Fitting a minibinder to a bacterial nucleotidyltransferase

How does a small protein grip a surface that is both greasy and charged? The site on this target, a bacterial nucleotidyltransferase family protein, combines aromatic side chains, acidic strands and loops with exposed backbone. Covering the rings can shield them from water, but any polar group buried along the way needs a new partner.

Target sequence: MIDASSSLIDVAFAVSTALDRADISAVLTGGSAATFYAPAVYQSGDADFVLRFYEDGPAVAPALAPLGFAFQGGSFRHPRTAYIVEFPRGPLKIGDDDVRTHATYPRGDEVLHILTSTDTIRDRLMNYFAWNDLSCLNAAAGVYERQRDSADLSAIEAWVARESNGPFARDYDRKFRIFLELIGRNRT

Starting minibinder: DRIVRSRGFTVRFLPADDPRARERGGPAFEITAPNGETHVVAARDIEAFARYFQPFRNPLPEILALAR

Predicted structure:
Amino acid sequence: MIDASSSLIDVAFAVSTALDRADISAVLTGGSAATFYAPAVYQSGDADFVLRFYEDGPAVAPALAPLGFAFQGGSFRHPRTAYIVEFPRGPLKIGDDDVRTHATYPRGDEVLHILTSTDTIRDRLMNYFAWNDLSCLNAAAGVYERQRDSADLSAIEAWVARESNGPFARDYDRKFRIFLELIGRNRT
Amino acid sequence: DRIVRSRGFTVRFLPADDPRARERGGPAFEITAPNGETHVVAARDIEAFARYFQPFRNPLPEILALAR
């Protein structure tokens, strides 16, 4: 039961489980994914799910209605929580890369389908690179610090090199060095 | 002025006779993030530029509607 004491992560598990039981493929992304991996560093005000096979958020309303969520003004809202659930347009991409896999975490009889830790870091870095969003830089560093055992820094480095060749890229190598410096200082 | 606010972005359509659009060789969009970071992108390039919007922060449909 979702209420005022429910965390963002409680909401994300409930929504993901309802969608999973309805055979709707949805992946938690964005700031809410960063909240899952590094809750002490980053707290999102909404849960963002990309629908792998659906492009219309209102189509999932029957699955979310039993939870108390209703579609209002482009997002799903609940009378007992301030957390908003959104379904940004797919496909699931990070920069120029398609994201074809995801992580899955059980919790009791619930399940969460979510970006991997590596892809969560890439997602946050993409927003820092494109829009100079320092909160995204800090979230990426926080996720890396909390997820060192699973995060693939070599894959991230290769991805940055590819994105830096894009026609609209500006300063990605310099910004990535700032990220690398930040995670080195956080280790010490 | 043709302006939309979506996903925290403010997007202004620049008709071809705007000086900023002339620099881009045709009509353009001025796209401003909440922190003031701004890109001016030719309308012909906006779909390729969309890679720099994350799926959860992608105002592309609203941008395309703004041009109509």

All structures and binding outcomes here are computed, not measured. Mutations are always in the binder, and each design is built on and compared with the best so far, the incumbent.

1. What do R7F and F9A do together? Result: predicted affinity is far lower. In the starting design, R7 forms a salt bridge with target E86 and F9 rests against target W131. The pair removes a charge and a ring, and no reliable pose remains to show which matters more.

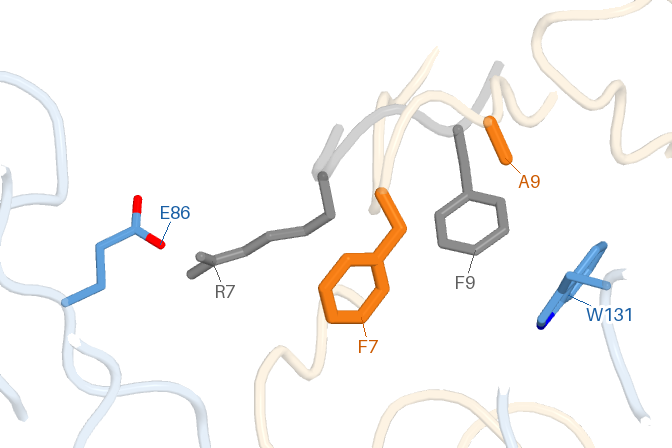
R7F and F9A overlaid on the earlier pose near E86 and W131, with old side chains gray, new ones orange and target residues blue. In every panel, a dashed line is a polar contact in that particular model; a bond that most other predictions lack is treated as absent in the text.

2. How does A33T fare? Result: it is predicted to be neutral, so the incumbent stays. Threonine touches target W131 from a binder strand, as alanine does. The pose shifts, giving binder Y52 more contacts but costing N35 and H39 hydrogen bonds to the target backbone.

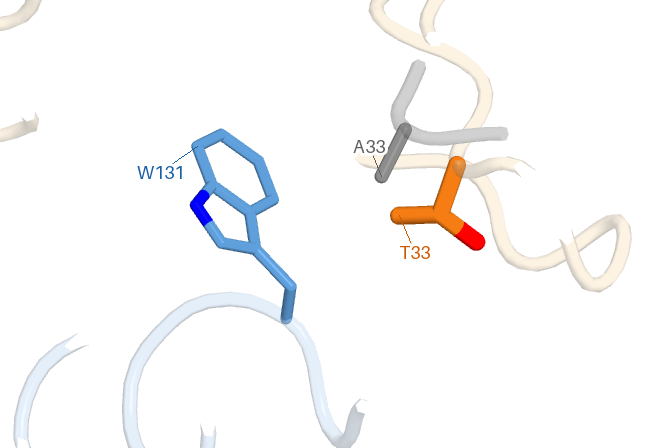
A33T beside target W131.

3. What about R51G, in the binder's second helix? Result: it is predicted to bind better and becomes the incumbent. Arginine lies against target D96, whereas glycine only grazes target K93. The binder shifts, losing E37's salt bridge to target R170, while Y52 reaches target G95 and D96 and hydrogen-bonds to E163. Removing the long side chain may let Y52 settle in.

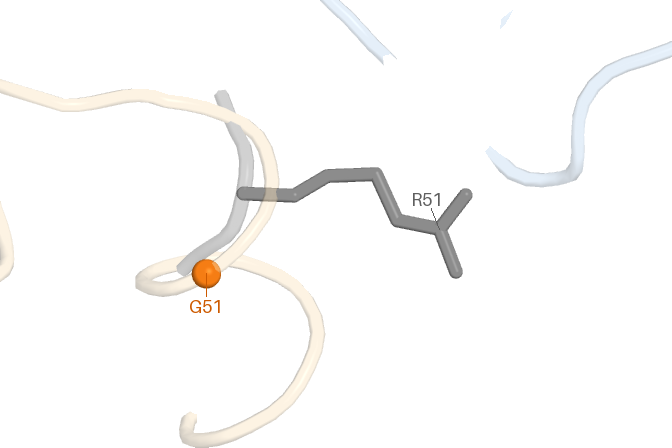
R51G, with the old binder overlaid on the new pose.

4. What happens with A33M? Result: this design is predicted to bind much worse. Alanine sits against target W131, and methionine yields no dependable pose. Since threonine is tolerated, the space probably fits only a small side chain.

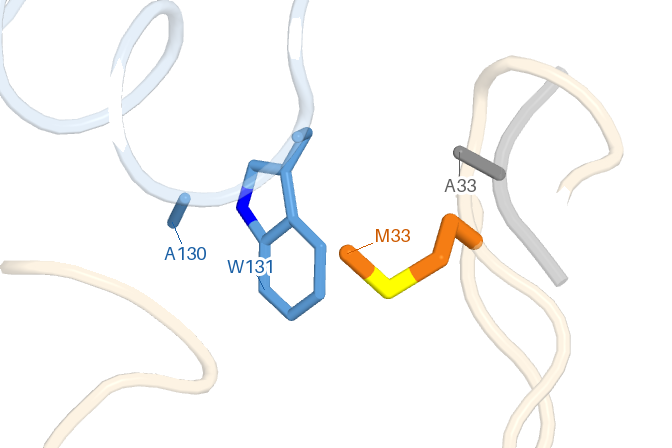
A33M near target A130 and W131.

5. How do E37K and H39F change the binder's fourth strand? Result: the pair comes out behind in the prediction. E37 hydrogen-bonds to target N132, but lysine scarcely reaches it. F39 keeps histidine's contact with target W131, though its side chain cannot hydrogen-bond to the A130 backbone. Either change could be responsible.

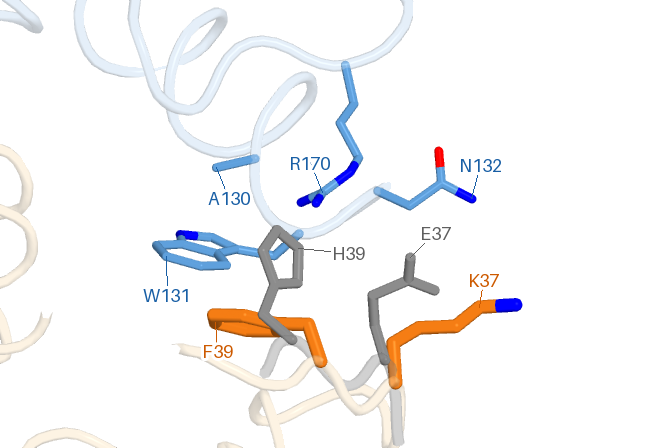
E37K and H39F near target A130, W131, N132 and R170.

6. What comes of H39M with Q54F? Result: predicted affinity is higher, and both mutations carry forward. M39 gives up the backbone hydrogen bond but lies against target A130, W131 and R170. F54 trades a hydrogen bond to the target R89 backbone for contact with T29, G30 and D48, keeping P88. Binder R7 also gains a salt bridge to target D46. Broader packing may help, though neither mutation is tested alone.

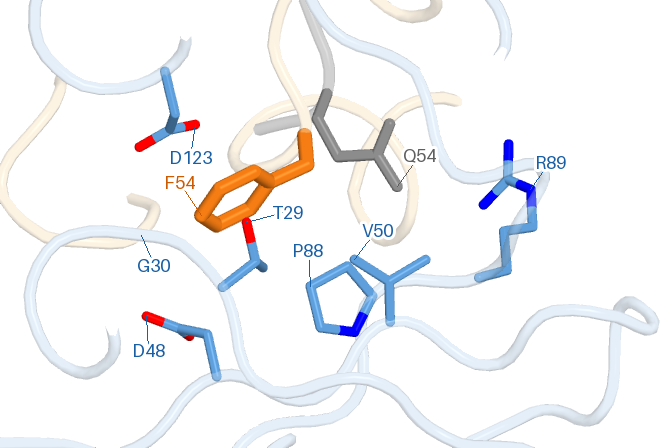
Q54F near target T29, G30, D48, P88 and R89.

7. What if R7E, E37M, F49V and N58K arrive together? Result: the set is computed to be strongly unfavorable. With no trustworthy pose, the cause is uncertain, but R7E puts a negative charge where arginine pairs with target D46, D48 and E86, so repulsion is plausible. The other mutations disturb hydrogen bonds (E37, N58) and aromatic packing (F49).

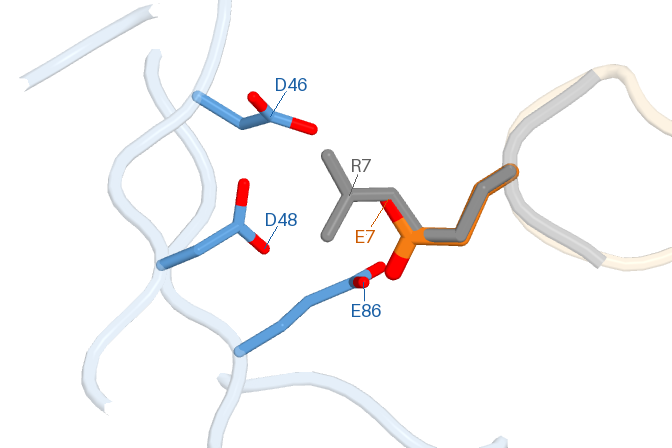
R7E overlaid on the earlier pose near target D46, D48 and E86.

8. How does target W131 respond to I31Y and A33F? Result: the design falls far behind in the prediction. Both original residues touch that tryptophan, and the variant has no convincing pose. Crowding is likely, as with A33M.

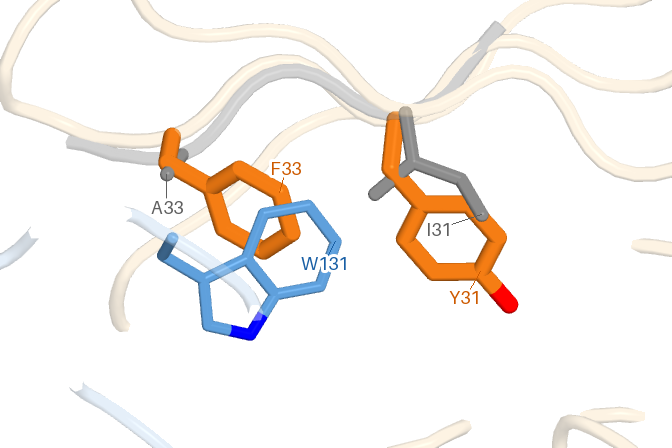
I31Y and A33F overlaid on the earlier pose at target W131.

9. And E37Y, T38V, F49L and R57K? Result: predicted binding is much weaker. In the incumbent, E37 hydrogen-bonds to target N132, T38's backbone to R170, and R57 to the loop at R89 and P91, while F49 touches W131 and F168. The variant cannot be placed reliably, so no single culprit emerges.

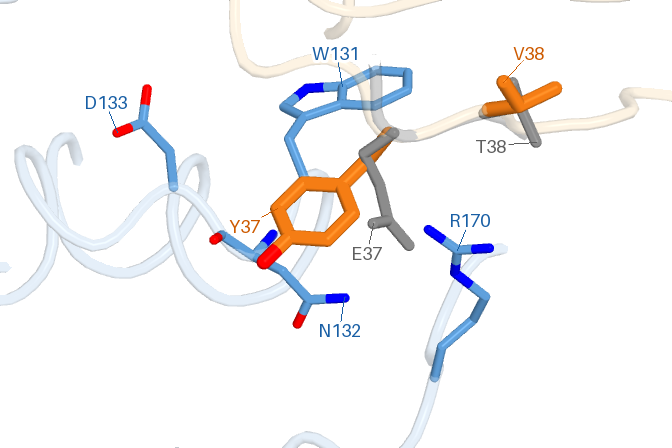
E37Y and T38V overlaid on the earlier pose near target W131, N132, D133 and R170.

10. Where do I31L, F49V, F54H and L60F lead? Result: together they are predicted to be highly deleterious. L31 still meets target W131, but the shorter V49 loses it and holds only F168. H54 retains only target P88, and F60 brushes R89, where leucine has no steady contact. Thinner packing around the tryptophan may contribute.

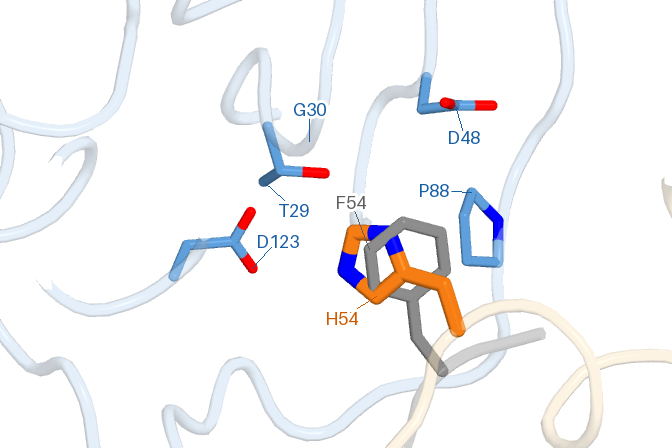
F54H near target T29, G30, D48 and P88.

11. What follows from I31Y, N35F, Y52D and F53Y? Result: the design is predicted to bind far worse. It has no reliable pose. Y52D replaces a ring touching target M126, P167 and F168 with a charge near D96, a likely mismatch. The set also removes N35's hydrogen bond to the target W131 backbone and enlarges the packing residues I31 and F53.

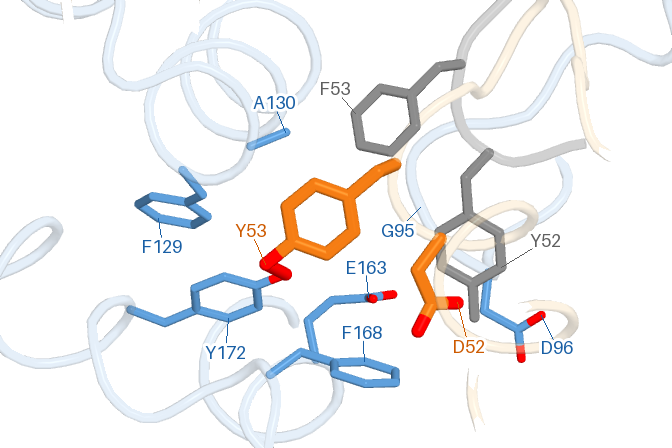
Y52D and F53Y near target G95, D96, A130 and F168.

12. What is the effect of F54Y with L60F? Result: predicted affinity drops sharply. Tyrosine loses phenylalanine's contacts with target T29, G30 and D48, only skimming V50 and P88, while F60 again grazes R89. The added hydroxyl may fit poorly, but L60F, shared with design 10, is also suspect.

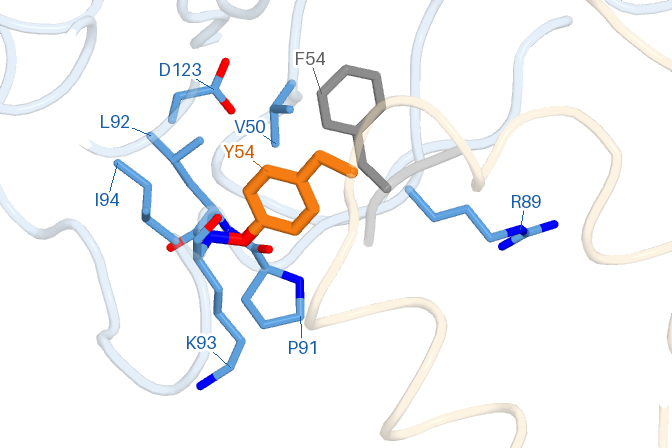
F54Y near target V50, R89, P91 and D123.

13. How does R57Q do alone? Result: it is computed to be unfavorable. Arginine, in the binder's third helix, hydrogen-bonds to the target backbone at R89 and P91, whereas glutamine merely rests against R89. Arginine's reach and hydrogen-bond donors seem to suit this loop.

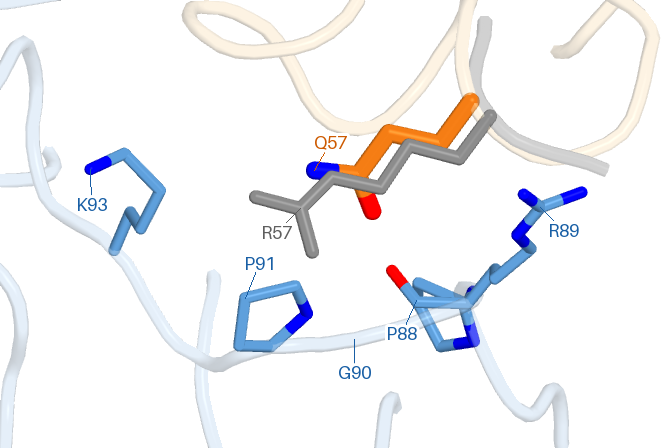
R57Q beside the target loop from P88 to K93.

14. What about A33W with R57W? Result: the pair comes out far behind in the prediction. No credible pose is found. One tryptophan probably crowds target W131, and the other removes the arginine that holds the R89 loop.

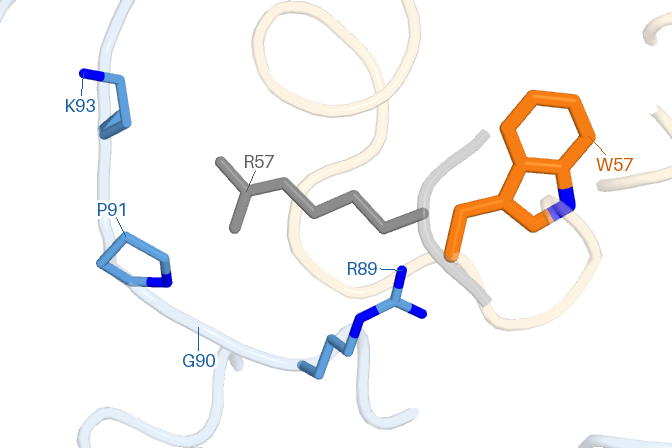
R57W overlaid on the earlier pose near target R89, G90, P91 and K93.

15. How do T38I, M39N, F54P and P55Q fare? Result: the set is predicted to be beneficial and becomes the incumbent. N39 restores the hydrogen bond to the target A130 backbone while touching W131. I38 loses the link to target R170, P54 keeps only P88, and Q55 newly brushes N127 and W131. The restored bond may help, but the contacts do not fully explain the gain.

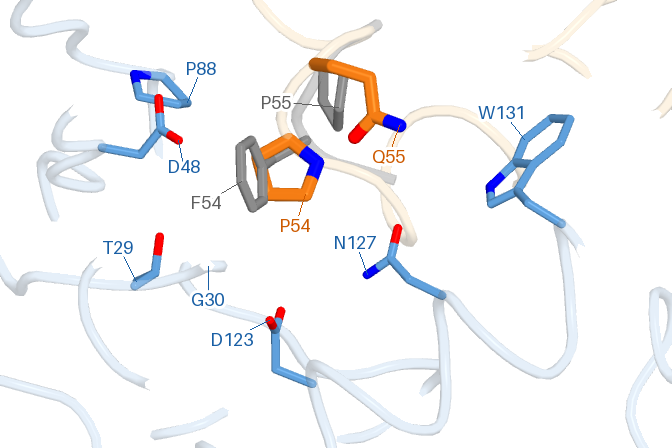
F54P and P55Q near target D48, P88, N127 and W131.

16. What do F9M and D45N bring? Result: predicted affinity is much lower. M9 still touches target W131 and N45 still touches F168, although binder P54 slips off target P88. These modest differences leave so large a drop unexplained.

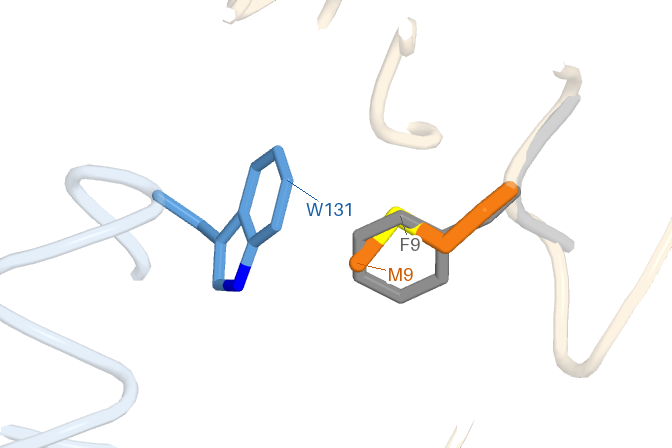
F9M beside target W131.

17. What happens with N35I, E37Q, N39V and A48K? Result: predicted binding is essentially unchanged, and the incumbent stays. I35 and V39 lose hydrogen bonds to the target backbone, though I35 now touches D133 and V39 keeps W131. Q37 preserves the bond to target N132. K48, still against target F168, adds a salt bridge to D96, perhaps offsetting the losses.

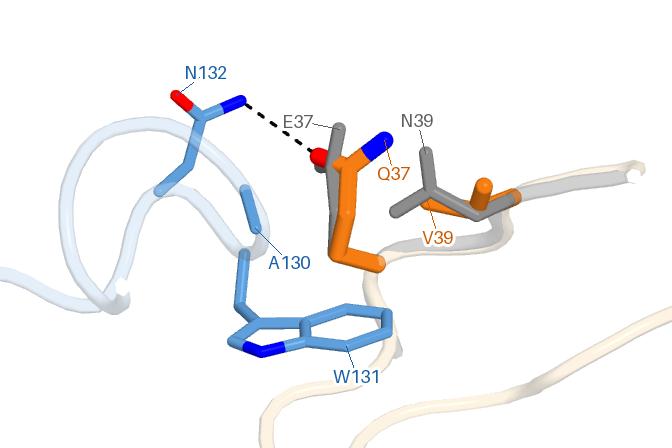
E37Q and N39V near target A130, W131 and N132.

Design 15 is the best overall and is predicted to bind far better than the start. It differs from the start by T38I, H39N, R51G, Q54P and P55Q.

Final sequence: DRIVRSRGFTVRFLPADDPRARERGGPAFEITAPNGEINVVAARDIEAFAGYFPQFRNPLPEILALAR

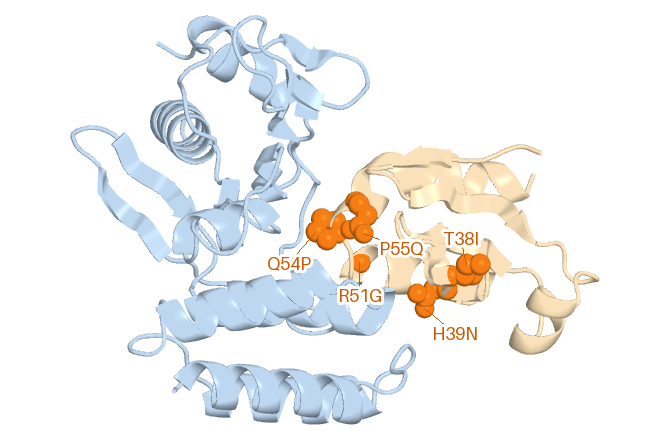
The final complex, with the target pale blue, the binder pale orange and side chains that differ from the start as orange spheres.

So what does this target want? The predictions favor a close hydrophobic fit around its W131, supplied by binder F9, I31, F49 and F56, with a small residue at 33. Binder F49, Y52 and F53 cover the neighboring target surface around M126, A130 and F168, and glycine beats arginine at 51. At the edge, N35, E37 and N39 hydrogen-bond to the target's A130 to N132 stretch, though other residues can be tolerated there. The favored designs also keep R7 facing the target's acidic D46, D48 and E86, and R57 and N58 bonded to the loop backbone around its R89. Position 54 touches target P88 but does not require an aromatic ring.

The clearest things to avoid are bulk at 33 and glutamine in place of R57. Removing the charge at 7, replacing the rings at 9, 49 or 52, and adding one at 31 or 60 also accompany large predicted losses, but only in combination with other mutations, so those warnings are less certain.